# Mutating a minibinder against holo-[acyl-carrier-protein] synthase

The starting design is a 93-residue minibinder modelled against bacterial holo-[acyl-carrier-protein] synthase. Every structure and outcome here is computed, and no binding has been measured.

Target sequence: MILGAGIDIVEISRMERALQRQGERLRRRLFTPRERRACAGRRREAAGLALRFAAKEAGMKAVGTGWGQGVRWHDFETLETPEGLRLEVAGRALELMRAGGFGRAWLATSLTRTHALAQVVLEAAAERAAEA

Starting binder: MSKGKVKLEVVDKKGDFYIIKIRFSGLGLEEIRKFLRKILKILIESGKLSYESLKKKMEEQTVDVEEEDGDLVVVFRFKDKEDAEKVKKAFSQ

Predicted starting complex, target first:
């Protein structure tokens, strides 16, 4: 059962300009330490961060309650795995989703030279399955 | 206000995928986001899927973005023909 879904697209140059204007303050406000480390020092740092920001926006849309419920940027964290990028949900966002029967999040991403796209689907927990 | 266009470019089955391209010309990014969210809602509204069916769908479908001649093109690739038909129907309505 699908609890919610969201999709967002971000212009990489806009992220780049925002990072230039605000520097480390913006990075810390939007991105977790793990997300910042994953992108730091790479040739396309702004693209990596734009992709993660698109995932946060898509996750926010999927939850559907928005900022008025205490959800923060760090509640949505994109992590690298051998199979690609994975979205982890934490904090207030997780609390709200668990009230709806949350099981797991699915993330799909696309990155070009100019734009980052992310799609998030929130799935309900299986009724009979317990996860270890 | 700029008068933008959304154009559906259906590509017949290529390999194991049914491919639908959506071209956005002269639209602001927020307008594009809103359109994509409508498409996404249609794709998942059918969905009291078992856990295994949803997992398979999410692993087998892709969504990509390309830029062509200043236009954004969002490319959906479906293994399930019905999902491609849902997107096509959304454009006819």
């Amino acid at each position: 059962m699908i609890l919610g879904a969201g999709i967002d697209i971000v212009e990489i140059s806009r992220m780049e300009r925002a990072l230039q204007r605000q520097g480390e303050r913006l990075r810390r406000r939007l991105f977790t330490p793990r997300e910042r480390r994953a992108c730091a020092g790479r040739r396309r740092e702004a693209a990596g961060l734009a992709l993660r920001f698109a995932a946060k926006e898509a996750g926010m849309k999927a939850v559907g309650t928005g900022w008025g419920q205490g959800v923060r940027w760090h509640d949505f964290e994109t992590l690298e795995t051998p199979e690609g990028l994975r979205l982890e949900v934490a904090g207030r966002a997780l609390e709200l989703m668990r009230a709806g029967g949350f099981g797991r999040a699915w993330l799909a991403t696309s990155l070009t030279r100019t734009h980052a796209l992310a799609q998030v689907v929130l799935e309900a927990a299986a009724e009979r399955a317990a996860e270890a | 206000m700029s008068k933008g266009k959304v154009k559906l470019e259906v590509v017949d089955k290529k390999g194991d995928f049914y491919i639908i391209k959506i071209r956005f010309s002269g639209l602001g990014l927020e307008e594009i986001r809103k359109f994509l969210r409508k498409i996404l809602k249609i794709l998942i509204e059918s969905g009291k899927l078992s856990y295994e069916s949803l997992k398979k769908k999410m692993e087998e479908q892709t969504v990509d973005v390309e830029e062509e001649d200043g236009d954004l093109v969002v490319v959906f690739r479906f293994k399930d023909k019905e999902d491609a038909e849902k997107v096509k129907k959304a454009f006819s309505q």

The binder's first helix lies along the target strand running from A5 to I9, and its second helix rests against target W106, V121 and E123. Its third strand pairs with the target's backbone at S110 and reaches toward T114.

Mutations always refer to the binder. Each variant is compared with the reference, the best design up to that point.

## I44->V/D64->Q

I44, in the first helix, touches target I2 and A5, while D64, in the third strand, hydrogen-bonds to target S110. Does the binder do better with I44->V/D64->Q?

Yes, it is predicted to bind better and becomes the reference. V44 keeps only I2, and Q64 leans on S110 without the hydrogen bond. Binder L29 picks up target V10, but the contacts don't readily explain the gain.

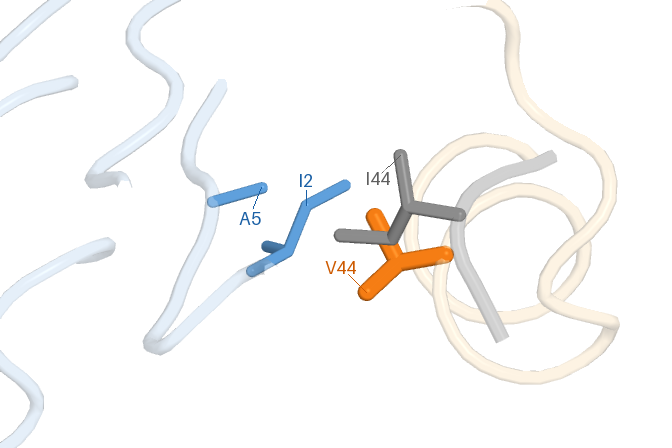
I44->V beside target I2 and A5, with the old side chain gray, the new one orange and target residues blue. Dashes in these pictures mark polar contacts in a single prediction; the text follows the consensus of the predictions, so the two can differ.

## L40->Q/V65->Y

L40, in the first helix, covers target A5, G6, I7 and Q119. V65 makes the backbone hydrogen bond to target S110 and touches T112 and L117. What happens to binding strength?

Predicted strength falls sharply, and no reliable complex emerges. Glutamine may be too polar for its largely nonpolar patch, tyrosine too bulky, or both.

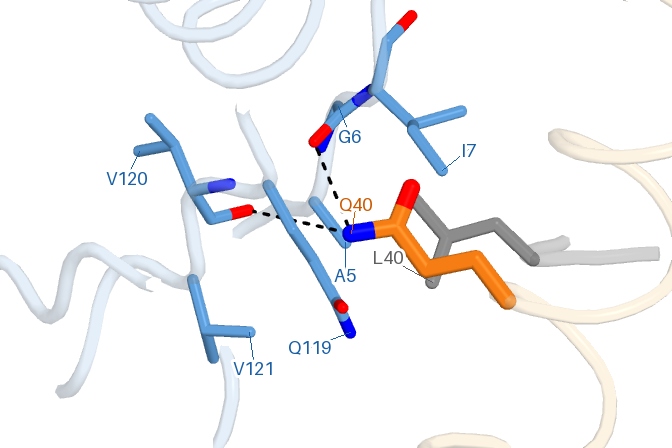
L40->Q with target A5, G6, I7 and Q119.

## L36->F/L72->Q

L36, in the first helix, rests on target I7, and L72, in the fourth strand, on target H115. What affinity change is expected?

A large predicted decrease, with the binder's placement left uncertain. Crowding by phenylalanine or the loss of a nonpolar side chain at 72 could be responsible.

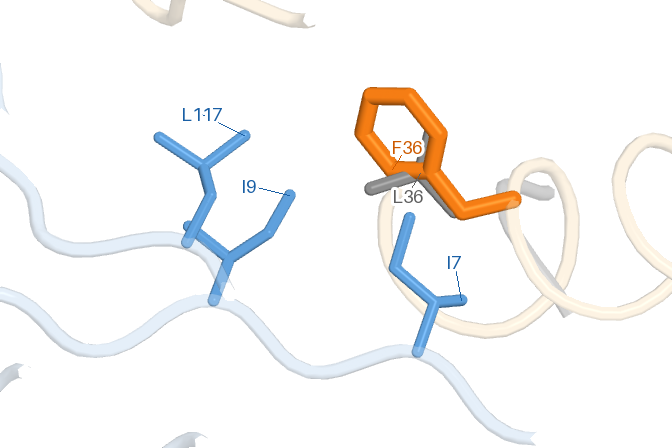
L36->F near target I7, I9 and L117.

## R37->E/L43->Q/V65->L

R37 bonds to the backbone of target I7 and forms a salt bridge with D8, but sits near the similarly charged K61. L43 has no steady partner, and V65 lies against target S110, T112 and L117. Is this variant a tighter or looser binder?

Tighter, by prediction, so all three mutations enter the reference. E37 forms a salt bridge with K61, and Q43 hydrogen-bonds to target Q119. L65 keeps the backbone bond and adds target I9 and H115. Relieving charge repulsion and filling more space are both plausible, though neither is tested alone.

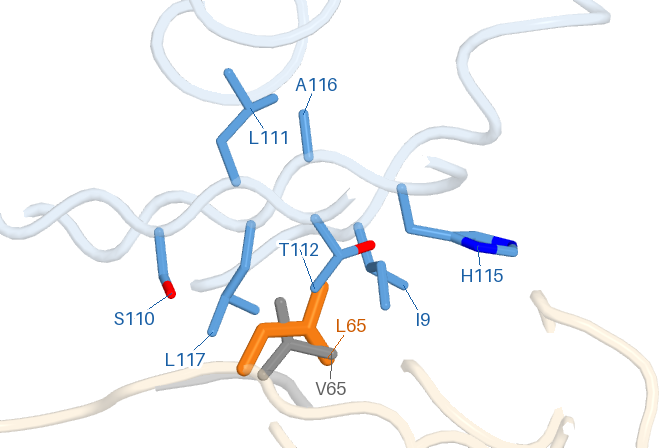
V65->L among target I9, S110, T112, H115 and L117.

## V63->M/L65->Y

V63, in the third strand, touches target L117 and Q119, while L65 nestles among I9, T112, H115 and L117. Does enlarging both compromise binding?

Yes, severely in the prediction, which finds no convincing arrangement. Both variants carrying Y65 fare this way, suggesting the ring is too large, although M63 may contribute.

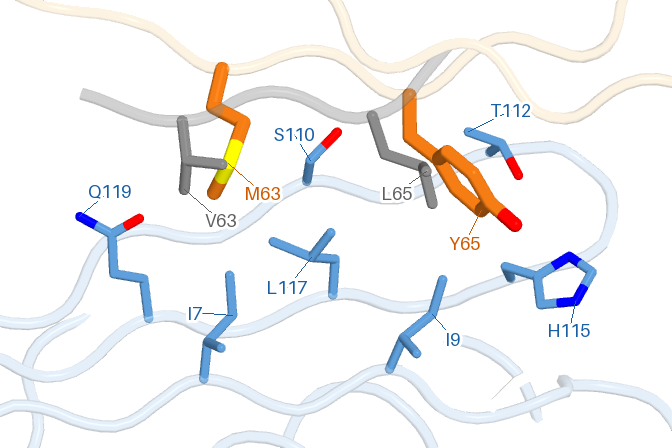
V63->M and L65->Y facing target I9, H115, L117 and Q119.

## L36->M/M58->N

L36 touches target I7, while M58, in the second helix, has no steady target contact in this reference. Does this pair bind better?

No, predicted binding is about the same, and the reference stays. M36 reaches both I7 and I9, and N58 stays clear of the target. A flexible nonpolar chain seems acceptable at 36.

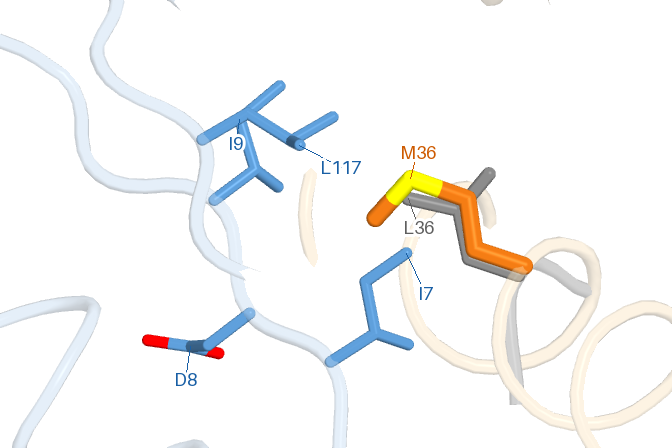
L36->M beside target I7 and I9.

## E67->F/L72->P

E67, in the third strand, touches target T112 and hydrogen-bonds to T114. L72 lies on target H115. How is binding strength affected?

It drops steeply in the model. F67 trades the threonines for H115, which P72 and binder L29 no longer hold. Phenylalanine cannot replace the hydrogen bond, and proline may distort the strand.

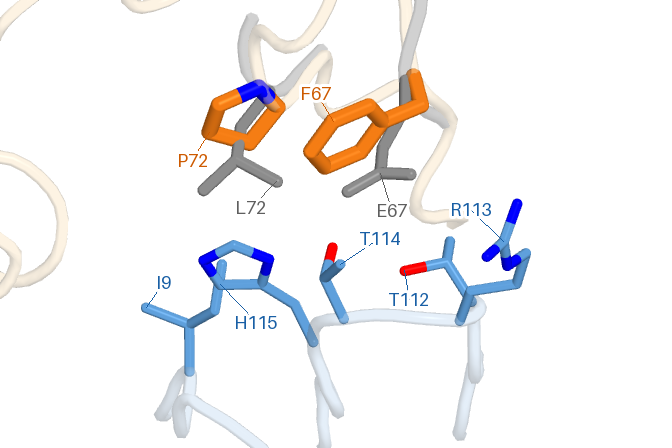
E67->F and L72->P around target T112, T114 and H115.

## L36->Q/Q64->M/E67->D

L36 contacts target I7, Q64 only grazes S110 and L117, and E67 bonds to T114. What change in affinity should we expect?

A large computed loss, without a trustworthy pose. Q36 puts a polar group at a greasy spot and D67 may fall short of the threonines, but the three effects can't be separated.

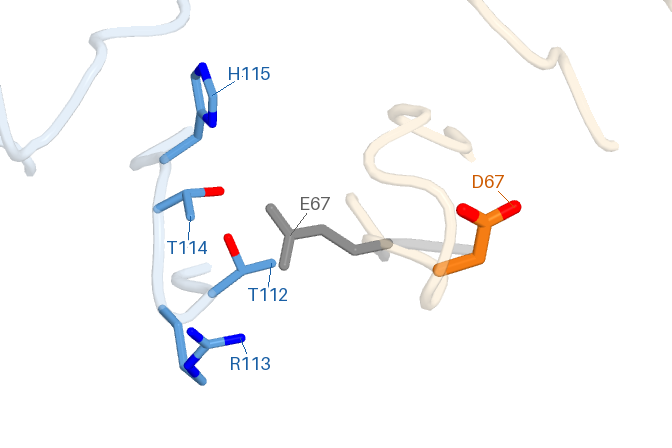
E67->D near target T112 and T114, with the variant laid onto the earlier design's pose.

## T62->L/E67->Q

In the third strand, T62 hydrogen-bonds to target Q119 and E67 to target T114. Is the variant tighter or looser than the reference?

Looser, the model predicts. L62 merely brushes Q119, while Q67 hydrogen-bonds to both T112 and T114. Losing the hydroxyl at 62 or the charge at 67 may account for it.

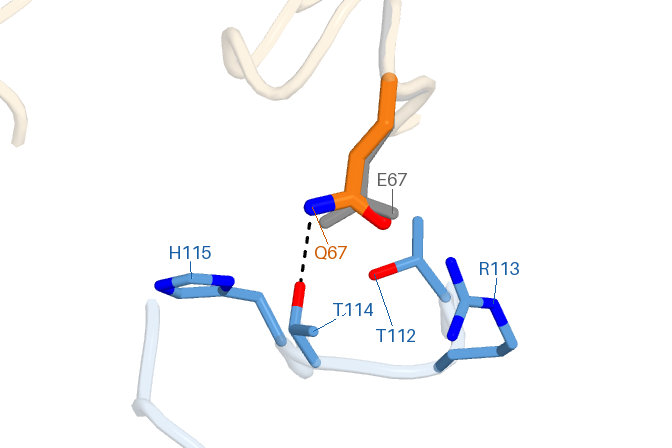
E67->Q next to target T112 and T114.

## L65->D/V74->T

L65 sits among target I9, T112, H115 and L117, and V74, in the fourth strand, just reaches L117. Is binding compromised?

Yes, predicted binding suffers badly, and the binder has no dependable position. Burying aspartate's charge against nonpolar side chains is the likelier cause.

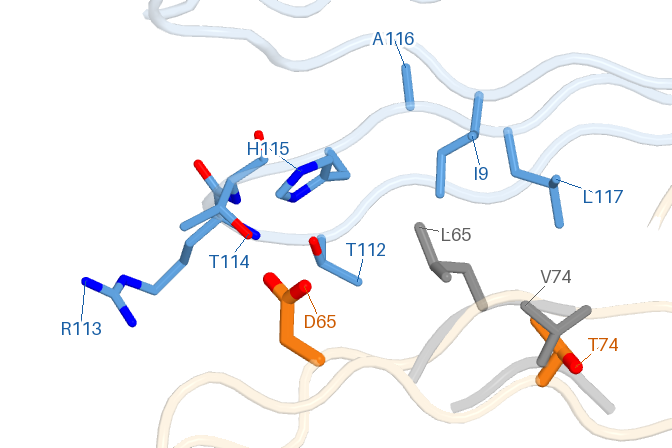
L65->D and V74->T near target I9, H115 and L117, with the variant laid onto the earlier design's pose.

## G26->A/G47->L

Neither G26, in a loop, nor G47, in the first helix, steadily touches the target. Does replacing them improve binding?

Yes, predicted binding improves, and this becomes the reference. L47 and its neighbor K48 now meet target I2, while A26 makes no steady contact. Extra nonpolar packing, and perhaps a firmer helix, may outweigh the lost contacts of binder T62 with Q119 and binder F76 with I7.

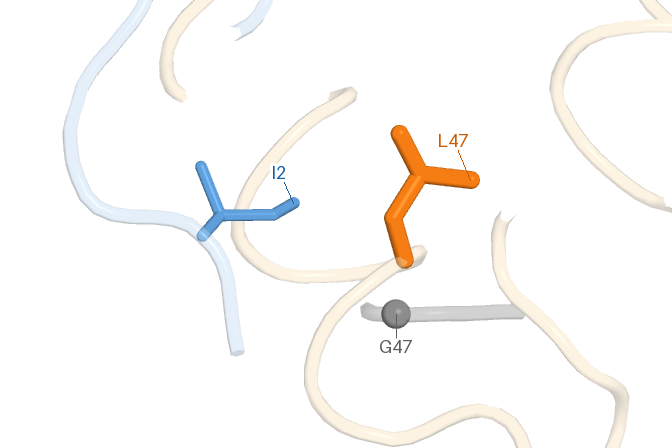
G47->L beside target I2.

## K48->Y/E66->S/F76->Q

K48 leans on target I2, E66 skims target T112, and F76, in the fourth strand, has no steady target partner. What is the impact on binding strength?

Predicted strength decreases. Y48 hardly reaches I2, S66 still skims T112, and Q76 stays off the target. Several other contacts shift, perhaps because removing F76 disturbs the binder's own packing.

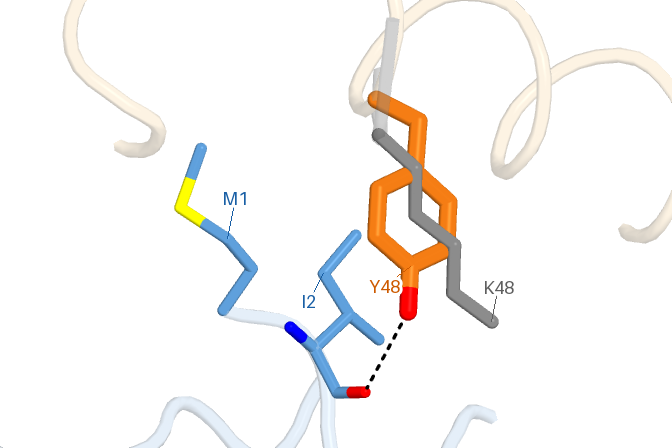
K48->Y near target M1 and I2.

## I20->A/L65->A

I20, in the second strand, makes no steady target contact, while L65 touches target T112, H115 and L117. Which way is affinity expected to move?

Down, in the prediction. A65 retains the backbone bond and L117 but loses T112 and H115, probably leaving a gap. A20 remains away from the target, though it could affect the fold.

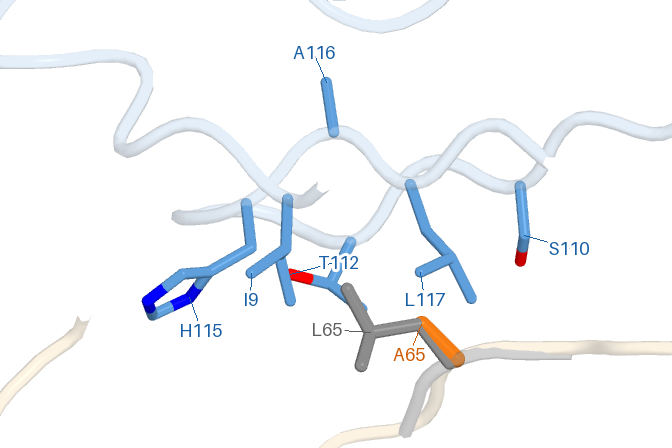
L65->A among target S110, T112, H115 and L117.

## L40->M/L65->A

L40 spans target A5, G6, I7 and Q119, and L65 touches T112, H115 and L117. Is this combination tighter or looser?

It is modelled as looser. M40 keeps all of leucine's partners, whereas A65 again gives up T112 and H115. That points toward the alanine without clearing the methionine.

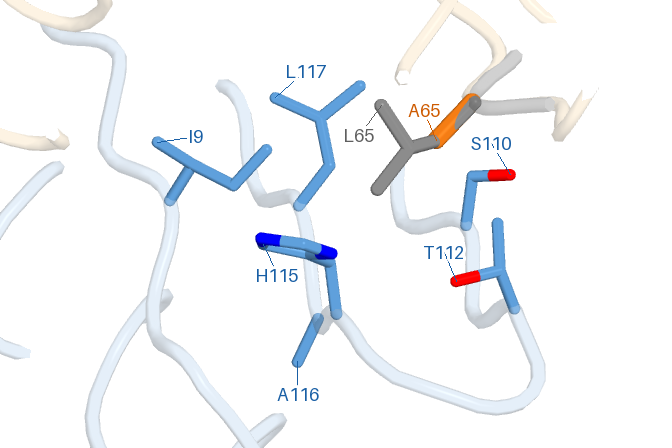
L65->A with target T112, H115 and L117.

## R33->K/L40->M

R33, in the first helix, forms a salt bridge with target D8 and bonds to the backbone of I9. L40 covers target A5 to I7 and Q119. Do these similar substitutes compromise binding?

Yes, predicted binding weakens. K33 keeps the salt bridge but loses the backbone bond, and M40 loses Q119. Arginine's broad tip may serve both partners in a way lysine's cannot.

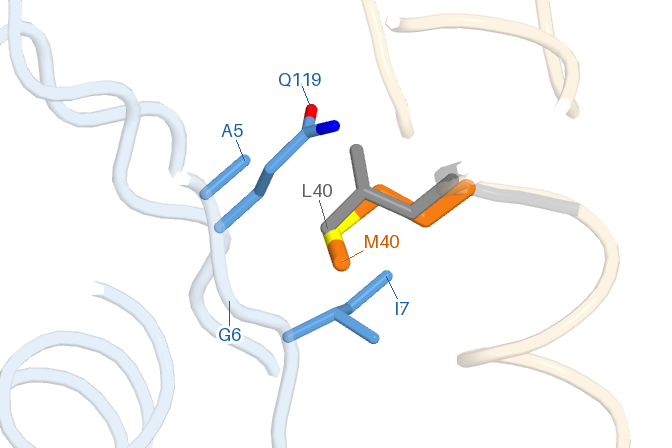
L40->M facing target A5, G6, I7 and Q119.

## S2->K/L54->V/L65->A

S2 has no steady target contact. L54, in the second helix, touches target I2 and E123, and L65 touches T112, H115 and L117. Does this variant bind better?

No, it is predicted to bind worse. K2 finds no partner and V54 adds target W106, but A65 again loses T112 and H115. Its recurrence suggests alanine is too small here, although it is never tested alone.

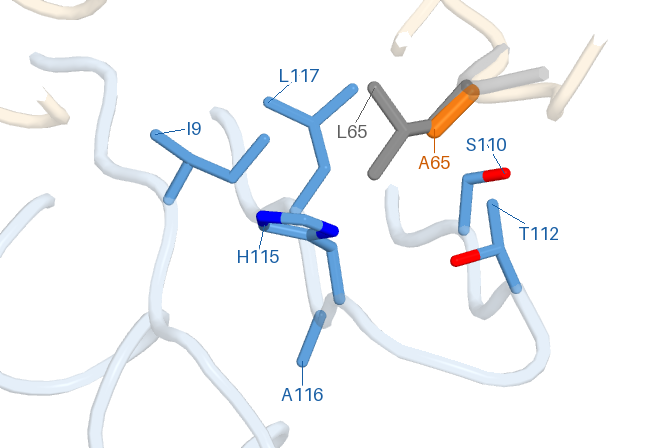
L65->A alongside target S110, T112, H115 and L117.

## I32->M/E37->W/L54->K

I32, in the first helix, grazes target I9. E37 pairs with target K61, and L54 rests on I2 and E123. What happens to binding strength?

The model predicts a large fall. W37 gives up the salt bridge and only brushes target A5 to I7, while M32 and K54 have no steady target contact. Losing both a charge pair and nonpolar packing probably contributes.

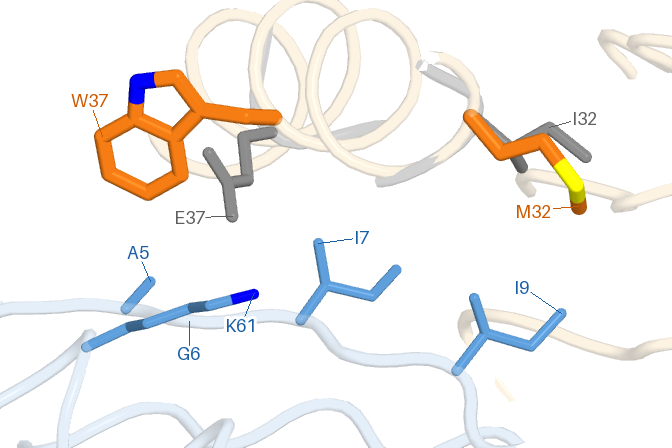
E37->W and I32->M near target A5, G6, I7, I9 and K61.

## The final design

The best design overall carries G26->A/R37->E/L43->Q/I44->V/G47->L/D64->Q/V65->L. It is predicted to bind far better than the start, with a confidently modelled interface.

Final binder: MSKGKVKLEVVDKKGDFYIIKIRFSALGLEEIRKFLEKILKIQVESLKLSYESLKKKMEEQTVQLEEEDGDLVVVFRFKDKEDAEKVKKAFSQ

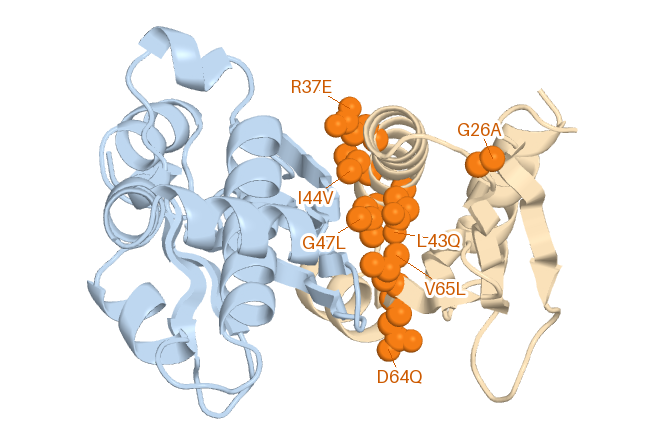
The final complex, with the target pale blue, the binder pale orange and side chains that differ from the start as orange spheres.

## What this target wants

Because mutations come in groups, these preferences are inferences. The predictions favor nonpolar side chains along the binder's first helix: leucine or methionine at 36 against target I7 and I9, leucine at 40 over A5 to I7, and V44 and L47 against I2, which L54 also touches. They favor matched charges too, with R33 facing target D8 and E37 facing K61.

On the strand side, they favor leucine at 65, with its backbone bonded to target S110 and its side chain against T112, H115 and L117. Glutamate at 67 reaches the target's threonines, while binder L29 and L72 cover H115.

The predictions argue against tyrosine, aspartate or alanine at 65, glutamine at 36, 40 or 72, bulky rings at 36, 37 or 67, and proline at 72.